Mutating a minibinder against a pyrophosphokinase

The target was 2-amino-4-hydroxy-6-hydroxymethyldihydropteridine pyrophosphokinase from Bacteroidales.

Target sequence: MSHTVFLAFGSNLGNRKENLSRALELLKHEGLKPVSVSLPVITAPEGFESSNQFLNSAAIFTTESSPFEVLKITQRIERTLGRMQKSHDGIYHDRTMDIDILFYDNETINTPELTIPHPKIAERLFVLRPLCEIAPLFRHPITGKTIRELLDSACRQ

Starting binder sequence: MTQDEIIYKAFLKLAEKLKEKIGKDIEKLEESEPIGDLYQLRVYFEDTDLVVSVIYDAKTKSAHIFQRNSKTAKELDKEELNKDINEIIEELEK

Predicted structure:
């Protein structure tokens, strides 16, 4: 049975746009077929010590995998992409691509290893902005607010 | 024409086919820079919250077409539309 899953992407090392492209290819190979992908947003890193900008994006996929299977898939891809960056400085970087599960259909899951909807969505402009581009009318299953309403609230703060 | 130009022109022609099949005027078309080989189009229609999302993979020459948000939209024939976009692209490449 087909399900809709929303993922957030973050990359701050290596070729960030290429990291996103490779993540999408790997997800497709794992049966997560993209429906819509936001324009990547480039944000300044926190603090001045880092010259690495963050690339942030959100996307919608169809999948037949369960929420926990999606978690395993995203974790495997994060490790794979981290390994692909290691030759730059000889150090393995498993943070080359962070993939967070935002929503899975309208389900709520609250376990030690997986919380859906993602608990920080309402606080993160770097998630809400790209998510609002692709799904402004989607309602958060707990709050009942649309993504646009969440973004507007976050921007007032 | 470049590959980008051909695909975006094909998207415009596909949007006209979608308008005919849905039976509603187009409110907005959204296109973005490709991500790798993936090109995308989002078609918004007037008098409904329906969005038709198209992801065209130029590497595999296949499209993933998805209808979102509408409770009353006519079901699209996705195999036909996949074939249509490739035919449009081939014609533009001539």
């Amino acid at each position: 049975m087909s399900h809709t899953v929303f993922l957030a992407f973050g990359s701050n090392l290596g070729n960030r746009k290429e990291n996103l492209s490779r993540a999408l290819e790997l997800l497709k190979h794992e049966g997560l077929k993209p429906v819509s992908v936001s324009l990547p947003v480039i944000t300044a890193p926190e603090g001045f010590e880092s010259s690495n900008q963050f690339l942030n994006s959100a996307a919608i996929f169809t999948t037949e995998s369960s929420p926990f299977e999606v978690l395993k898939i995203t974790q495997r891809i994060e490790r794979t992409l981290g390994r692909m960056q290691k030759s730059h400085d000889g150090i393995y970087h498993d943070r080359t691509m962070d993939i967070d599960i935002l929503f899975y259909d309208n389900e709520t899951i609250n376990t030690p290893e997986l919380t859906i909807p993602h608990p920080k969505i309402a606080e993160r402009l770097f998630v809400l902005r790209p998510l609002c581009e692709i799904a402004p009318l989607f309602r958060h299953p707990i709050t009942g607010k649309t993504i646009r309403e969440l973004l507007d609230s976050a921007c007032r703060q | 024409m470049t590959q980008d130009e051909i695909i975006y022109k094909a998207f415009l022609k596909l949007a006209e086919k979608l308008k005919e099949k849905i039976g509603k005027d187009i409110e907005k078309l959204e296109e973005s820079e490709p991500i790798g080989d993936l090109y995308q189009l989002r078609v918004y229609f007037e008098d409904t919250d329906l969005v038709v999302s198209v992801i065209y993979d130029a590497k595999t020459k296949s499209a993933h077409i998805f209808q979102r948000n509408s409770k009353t939209a006519k079901e699209l024939d996705k195999e036909e539309l996949n074939k249509d976009i490739n035919e449009i692209i081939e014609e533009l490449e001539k």

All structures and binding changes described here were predicted by computation, not observed in experiments.

Round 1. Binder Val54 was mutated to Leu and His64 to Asn. Val54 had no lasting contact with the target, while His64 lay against target Lys33 and Thr62 and hydrogen-bonded to the backbone of Pro34. The pair was predicted to weaken binding, so the starting sequence remained the working design. Asn64 kept the hydrogen bond but not the packing, and Leu54 only grazed target Val35. The lost packing may have mattered, though either mutation could have been responsible.

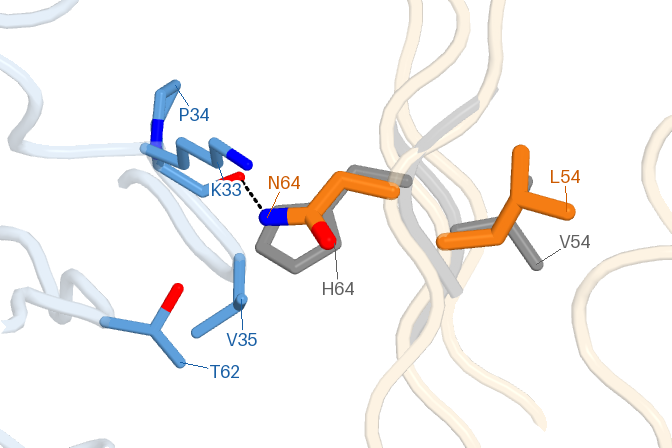
His64 to Asn and Val54 to Leu, with old side chains in gray, new ones in orange, and target Lys33, Pro34, Val35 and Thr62 in blue. Only one of the repeated predictions is pictured each time, with dashes for its possible hydrogen bonds; the text follows the consensus of the predictions, so the two can differ.

Round 2. Val54 to Leu, in the binder's third strand, was tried alone. It was predicted to be strongly deleterious, and the binder could not be placed reliably on the target. Contacts did not explain this, but β-branched valine generally suits strands, so leucine may have disturbed the binder's own sheet.

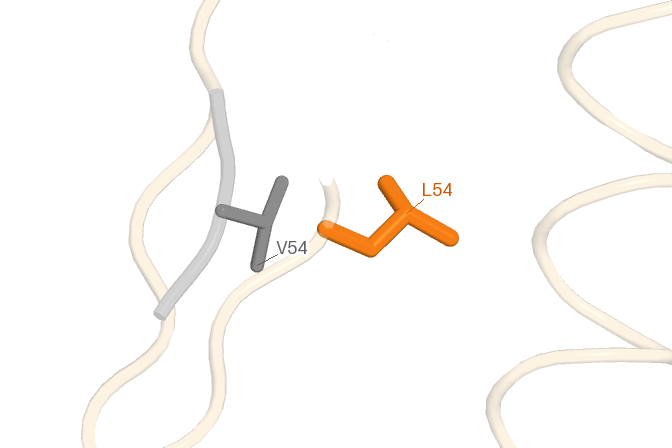
Val54 to Leu, with no target residue near enough to draw.

Round 3. Binder Glu33 was changed to Asp and Arg68 to Lys. Glu33 had formed a salt bridge with target Lys17, and Arg68 had touched target Ile60 and hydrogen-bonded to the Ile134 backbone. The variant was expected to be a much weaker binder. No dependable bound arrangement emerged. Both mutations preserved charge, which suggested that reach or hydrogen-bond geometry mattered at one or both sites.

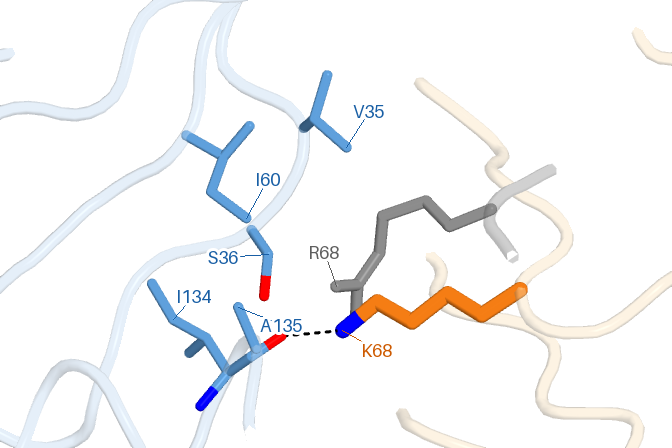
Arg68 to Lys, near target Ile60, Ile134 and Ala135.

Round 4. The binder received Ile55 to Phe and Ser62 to Gln. Ile55 had rested on target Pro34 and Val35, while Ser62 only brushed target Lys28. Predicted binding weakened sharply, and the binder's placement was uncertain. An aromatic ring may have been too bulky against the target strand, although Gln62 could also have contributed.

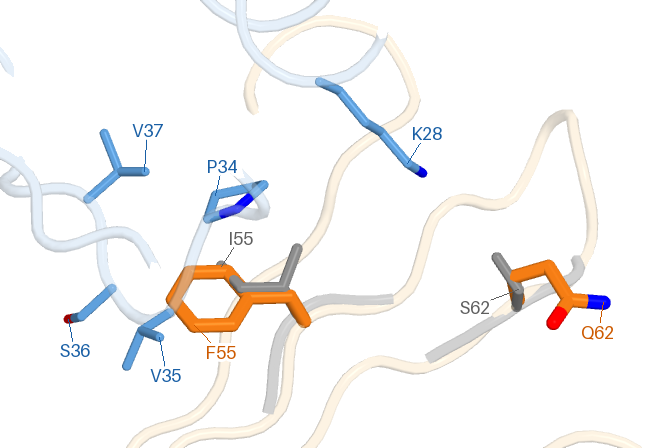
Ile55 to Phe and Ser62 to Gln, overlaid on the earlier design's pose beside target Lys28, Pro34 and Val35.

Round 5. One binder loop took Glu33 to Asn and Ile35 to Leu. Glu33 had paired with target Lys17, and Ile35 had nestled against target Leu20, Ser21 and Val37. The combination was predicted to be highly deleterious. The salt bridge disappeared, and Leu35 traded target Val37 for Lys17. Binder Leu38 also left target Leu24, and binder His64 lost its backbone hydrogen bond, suggesting a shift that spread beyond the loop.

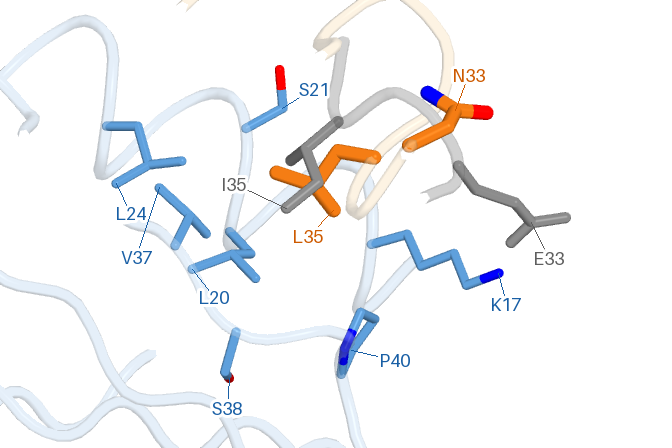
Ile35 to Leu and Glu33 to Asn, with target Lys17, Leu20, Ser21 and Val37.

Round 6. Binder Arg42 was mutated to Glu and Ser62 to Ala. Arg42 had hydrogen-bonded to target Ser36 and formed a salt bridge with Glu133, whereas Ser62 scarcely reached target Lys28. A far weaker binder was expected, and its contacts could not be assigned. Repulsion between Glu42 and target Glu133 was a plausible cause, though the charge reversal was not tested alone.

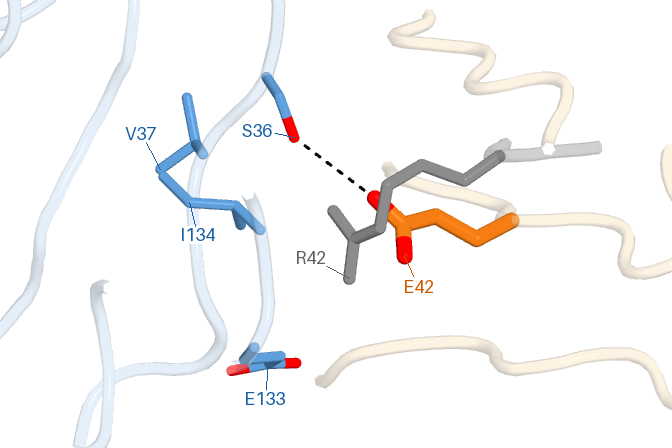
Arg42 to Glu, beside target Ser36 and Glu133.

Round 7. Gly36 to Gln was combined with Ser53 to Met. Binder Gly36 had skimmed target Ser21, and binder Ser53 had sat against target Val35. These mutations were predicted to weaken binding greatly, leaving no trustworthy model of the complex. Both enlarged a small residue, so crowding was possible, as was the loss of a loop shape that needed glycine.

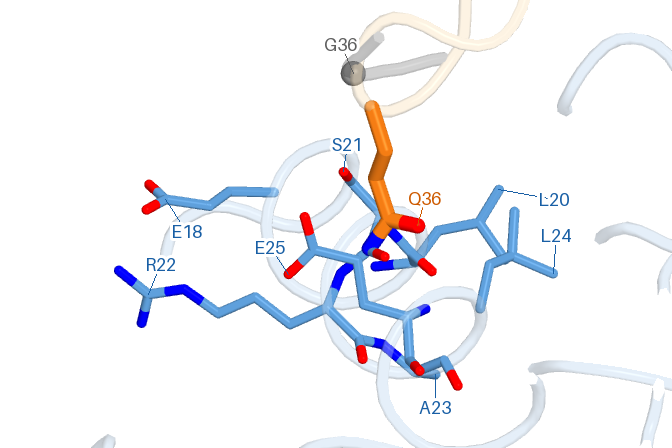
Gly36 to Gln, superimposed on the earlier design's pose near target Ser21, Leu24 and Glu25.

Round 8. Binder Ile35 was changed to Val and Leu38 to Phe. Ile35 had contacted target Leu20, Ser21 and Val37, and Leu38 had leaned on target Leu24. The predicted effect was strongly deleterious. Phe38 spread across target Leu24, Glu25, Lys28 and Pro34, but Val35 exchanged Val37 for Leu24, and binder His64 lost its bond to the target backbone. Those losses may have outweighed the ring's broader packing.

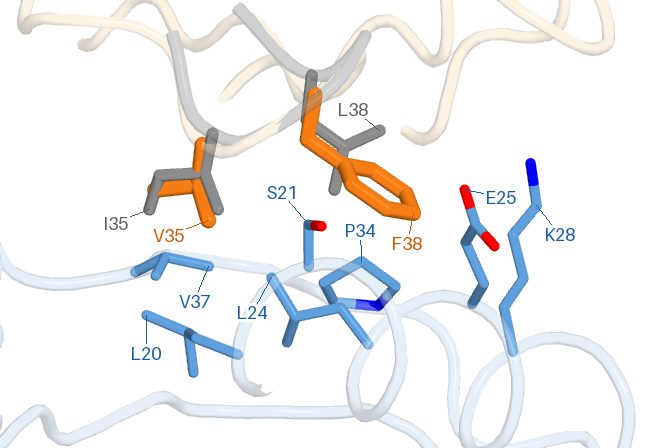
Ile35 to Val and Leu38 to Phe, with target Leu20, Leu24, Lys28 and Val37.

Round 9. The mutations were Ile55 to Thr and His64 to Trp. Binder Ile55 had covered target Pro34 and Val35, and His64 had engaged target Lys33, Pro34 and Thr62. This design was expected to be a much weaker binder, and its position on the target was unresolved. Threonine may have offered too little hydrophobic surface, or tryptophan too much bulk.

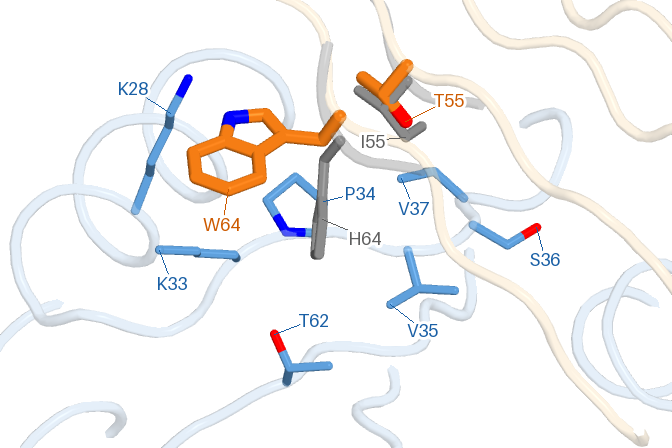
His64 to Trp and Ile55 to Thr, laid over the earlier design's pose with target Lys33, Pro34, Val35 and Thr62.

Round 10. The binder's second strand took Leu38 to Asn and Tyr44 to Leu. Leu38 had packed against target Leu24, while Tyr44 made only glancing contact with target Glu133. Together they were predicted to be deleterious. Asn38 hydrogen-bonded to target Glu25 and Lys28, Leu44 found no steady partner, and binder His64 lost its backbone bond. Polar contacts may have been poor compensation for covering the hydrophobic Leu24.

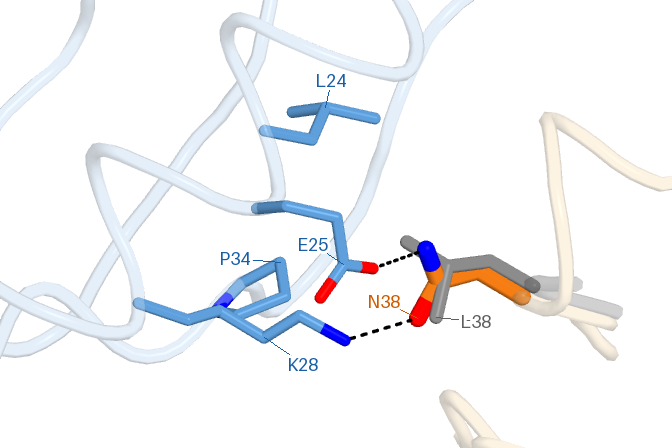
Leu38 to Asn, among target Leu24, Glu25, Lys28 and Pro34.

Round 11. Binder Phe66, which lay on target Val35 and Thr62, was mutated to Leu. This was predicted to weaken binding, and the working design was still the starting sequence. Leu66 kept the same partners, but binder His64 came away from target Thr62, and binder Ile35 from target Ser21. Despite gains elsewhere, the smaller side chain may have left the patch around Thr62 less well filled.

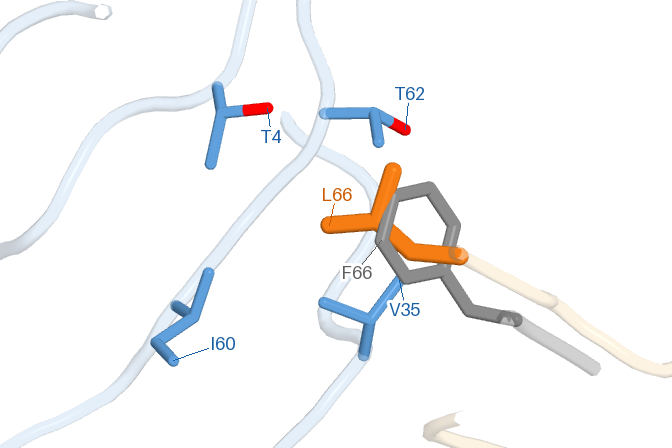
Phe66 to Leu, facing target Thr4, Val35, Ile60 and Thr62.

Round 12. Leu38 to Phe was paired with His64 to Asn. Binder Leu38 had touched target Leu24, and His64 had met target Lys33, Thr62 and the Pro34 backbone. The pair was predicted to strengthen binding and entered the working design. Phe38 covered target Leu24, Glu25, Lys28 and Pro34, while Asn64 hydrogen-bonded to the backbone of Lys33 and Pro34. The ring plausibly bridged the target's helix and strand, while the amide suited the strand's exposed backbone. Neither was tested alone, and each had fared poorly with another partner in round 1 or 8.

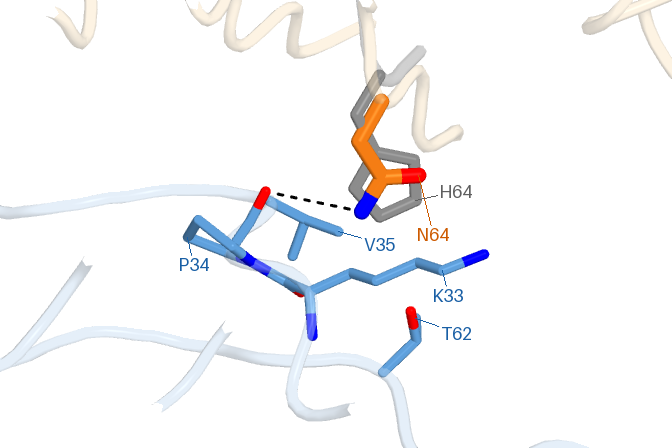
His64 to Asn, alongside target Lys33, Pro34, Val35 and Thr62.

Round 13. Binder Glu27 was mutated to Lys and Thr72 to Asp. Neither residue, in the first strand and a loop respectively, had a persistent target contact. The mutations were predicted to be beneficial, and both were carried forward. The new side chains also made no steady contact, so the interface did not explain the gain. An effect on the binder's fold or charge distribution was possible.

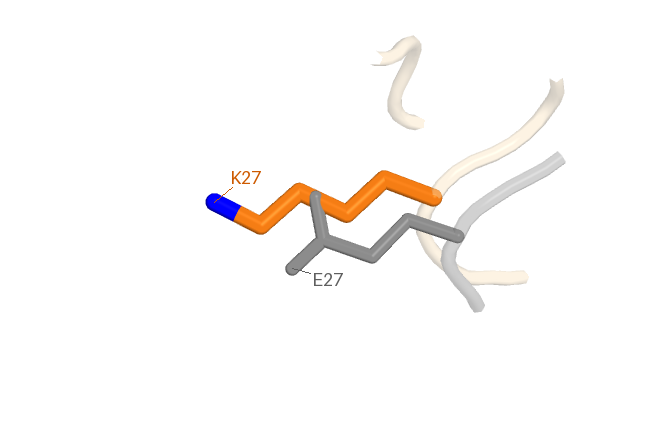
Glu27 to Lys, with no target residue within drawing range.

Round 14. The binder received Asp57 to Ala and Asn64 to Asp. Asp57 had formed a salt bridge with target Lys28, and Asn64 had bonded to the target backbone at Lys33 and Pro34. Binding was predicted to weaken markedly, and both were discarded. Asp64 took over the salt bridge, which Ala57 could not make, but the backbone bonds vanished and binder Phe38 lost Lys28. Aspartate lacks the amide's hydrogen-bond donor, which probably contributed.

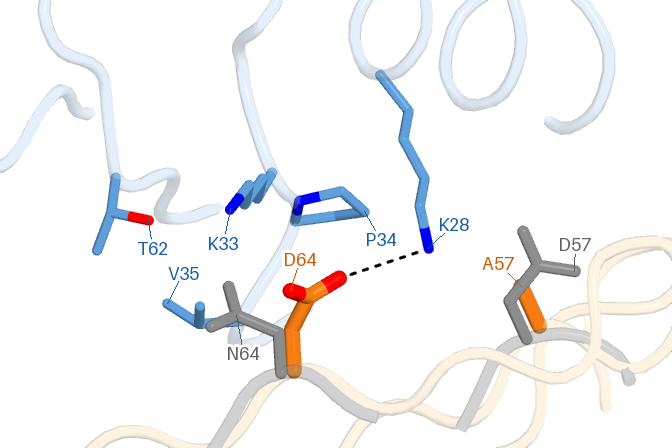
Asn64 to Asp and Asp57 to Ala, near target Lys28, Lys33 and Pro34.

Round 15. Binder Arg68, which reached target Ile60 and the Ile134 backbone, was changed to Gly. The result was expected to be a weaker binder and was not kept. Gly68 made no stable contact, binder Phe66 lost target Thr62, and binder Ser53 lost target Val35. This single mutation suggested that the long arginine side chain helped anchor its end of the interface.

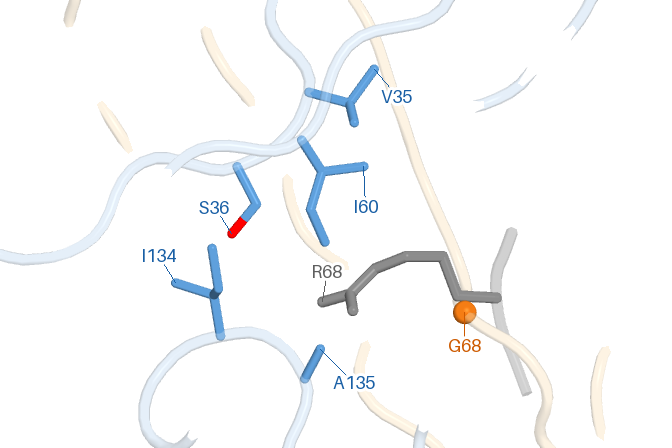
Arg68 to Gly, with target Val35, Ile60 and Ile134.

Round 16. Gln40 to Tyr was tried with Thr60 to Ile. Binder Gln40 had packed against target Val37 and hydrogen-bonded to its backbone, and binder Thr60 had bonded to target Lys28. The pair was predicted to be severely deleterious and was dropped. No reliable pose was found, perhaps because isoleucine has no hydroxyl and tyrosine could not mimic glutamine's amide.

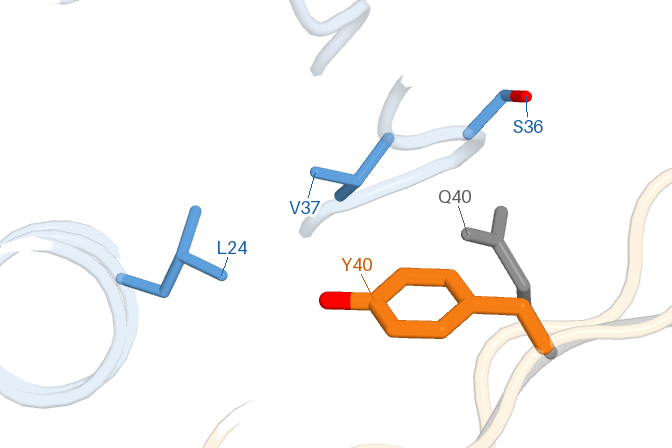
Gln40 to Tyr, placed on the earlier design's pose beside target Leu24, Ser36 and Val37.

Round 17. Binder Phe38 was mutated to Asn and Asp57 to His. Phe38 had spanned target Leu24, Glu25, Lys28 and Pro34, and Asp57 had paired with Lys28. The variant was expected to be a far weaker binder, so the working design stood. Its bound geometry was uncertain, but removing both the ring and the negative charge probably undermined the region around target Lys28.

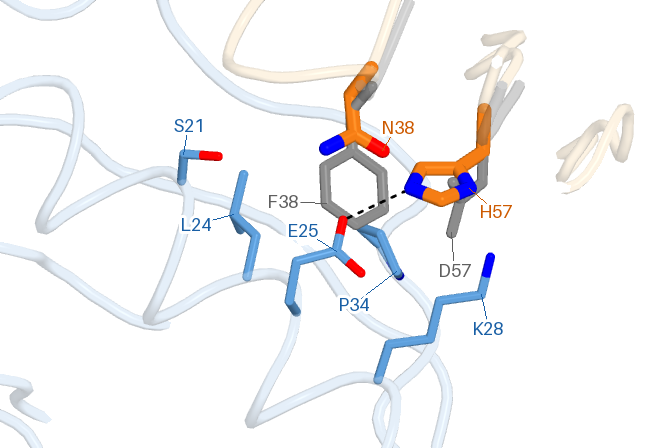
Phe38 to Asn and Asp57 to His, with target Leu24, Glu25, Lys28 and Pro34.

Round 18. Phe66 to Leu was tried on the updated working design, where Phe66 still rested on target Val35 and Thr62. It was predicted to be beneficial and was retained. Leu66 kept those partners, while binder Asn64 gained packing against target Lys33 and Val35 and a hydrogen bond to Thr62. Leucine may have let Asn64 settle closer, whereas in round 11 the neighboring His64 had lost contact. The two backgrounds also differed elsewhere, so this coupling remained an inference.

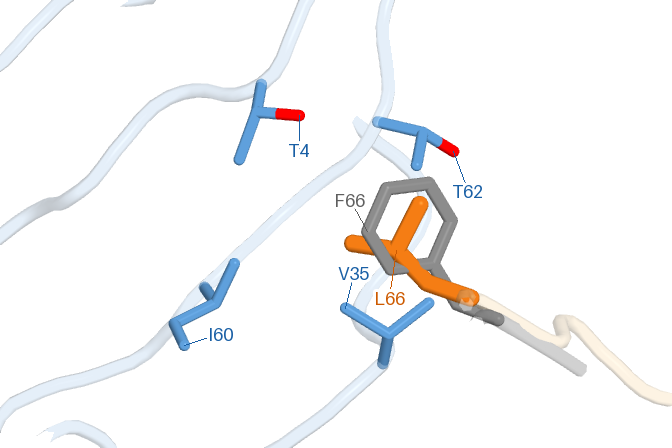
Phe66 to Leu, shown with target Thr4, Val35, Ile60 and Thr62.

The best design came from round 18 and carried Glu27 to Lys, Leu38 to Phe, His64 to Asn, Phe66 to Leu and Thr72 to Asp. It was expected to be a much stronger binder than the starting design, and its interface was modelled with confidence.

Final binder sequence: MTQDEIIYKAFLKLAEKLKEKIGKDIKKLEESEPIGDFYQLRVYFEDTDLVVSVIYDAKTKSANILQRNSKDAKELDKEELNKDINEIIEELEK

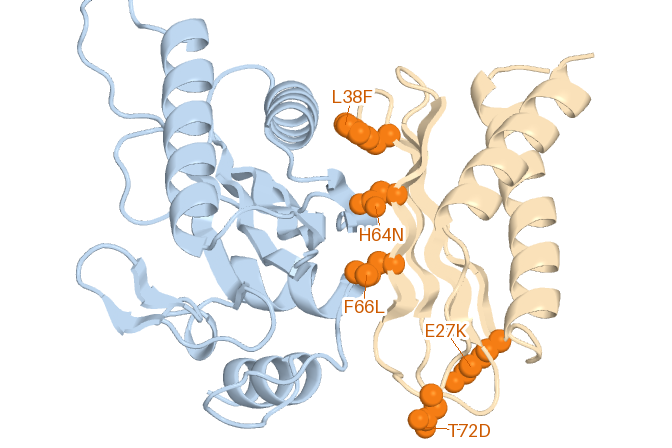
The whole final complex, with the target in pale blue, the binder in pale orange and the side chains that differ from the start as orange spheres.

For this target, the predictions favored hydrophobic cover over a helix and its neighboring strand. Binder Ile35 sat on target Leu20, Leu24 and Val37, an aromatic ring at binder position 38 spanned target Leu24 and Pro34, and binder Ile55 and the small Ser53 lay against target Val35. They also favored amides that hydrogen-bonded to the target backbone, with binder Gln40 at Val37 and binder Asn64 at Lys33 and Pro34. Leucine was preferred at binder position 66 only in the later background containing Asn64. Complementary charges flanked this surface: binder Arg42 met target Glu133, and binder Asp57, supported by Thr60 and Ser62, met target Lys28. Binder Arg68 supplied the reach to target Ile60 and Ile134.

The predictions disfavored leucine at binder position 54 and glycine at 68, each tested alone. Paired mutations argued more tentatively against replacing binder Ile35, adding bulk at 36, 40, 53 or 55, placing asparagine at 38, or introducing a negative charge at 42 or 64.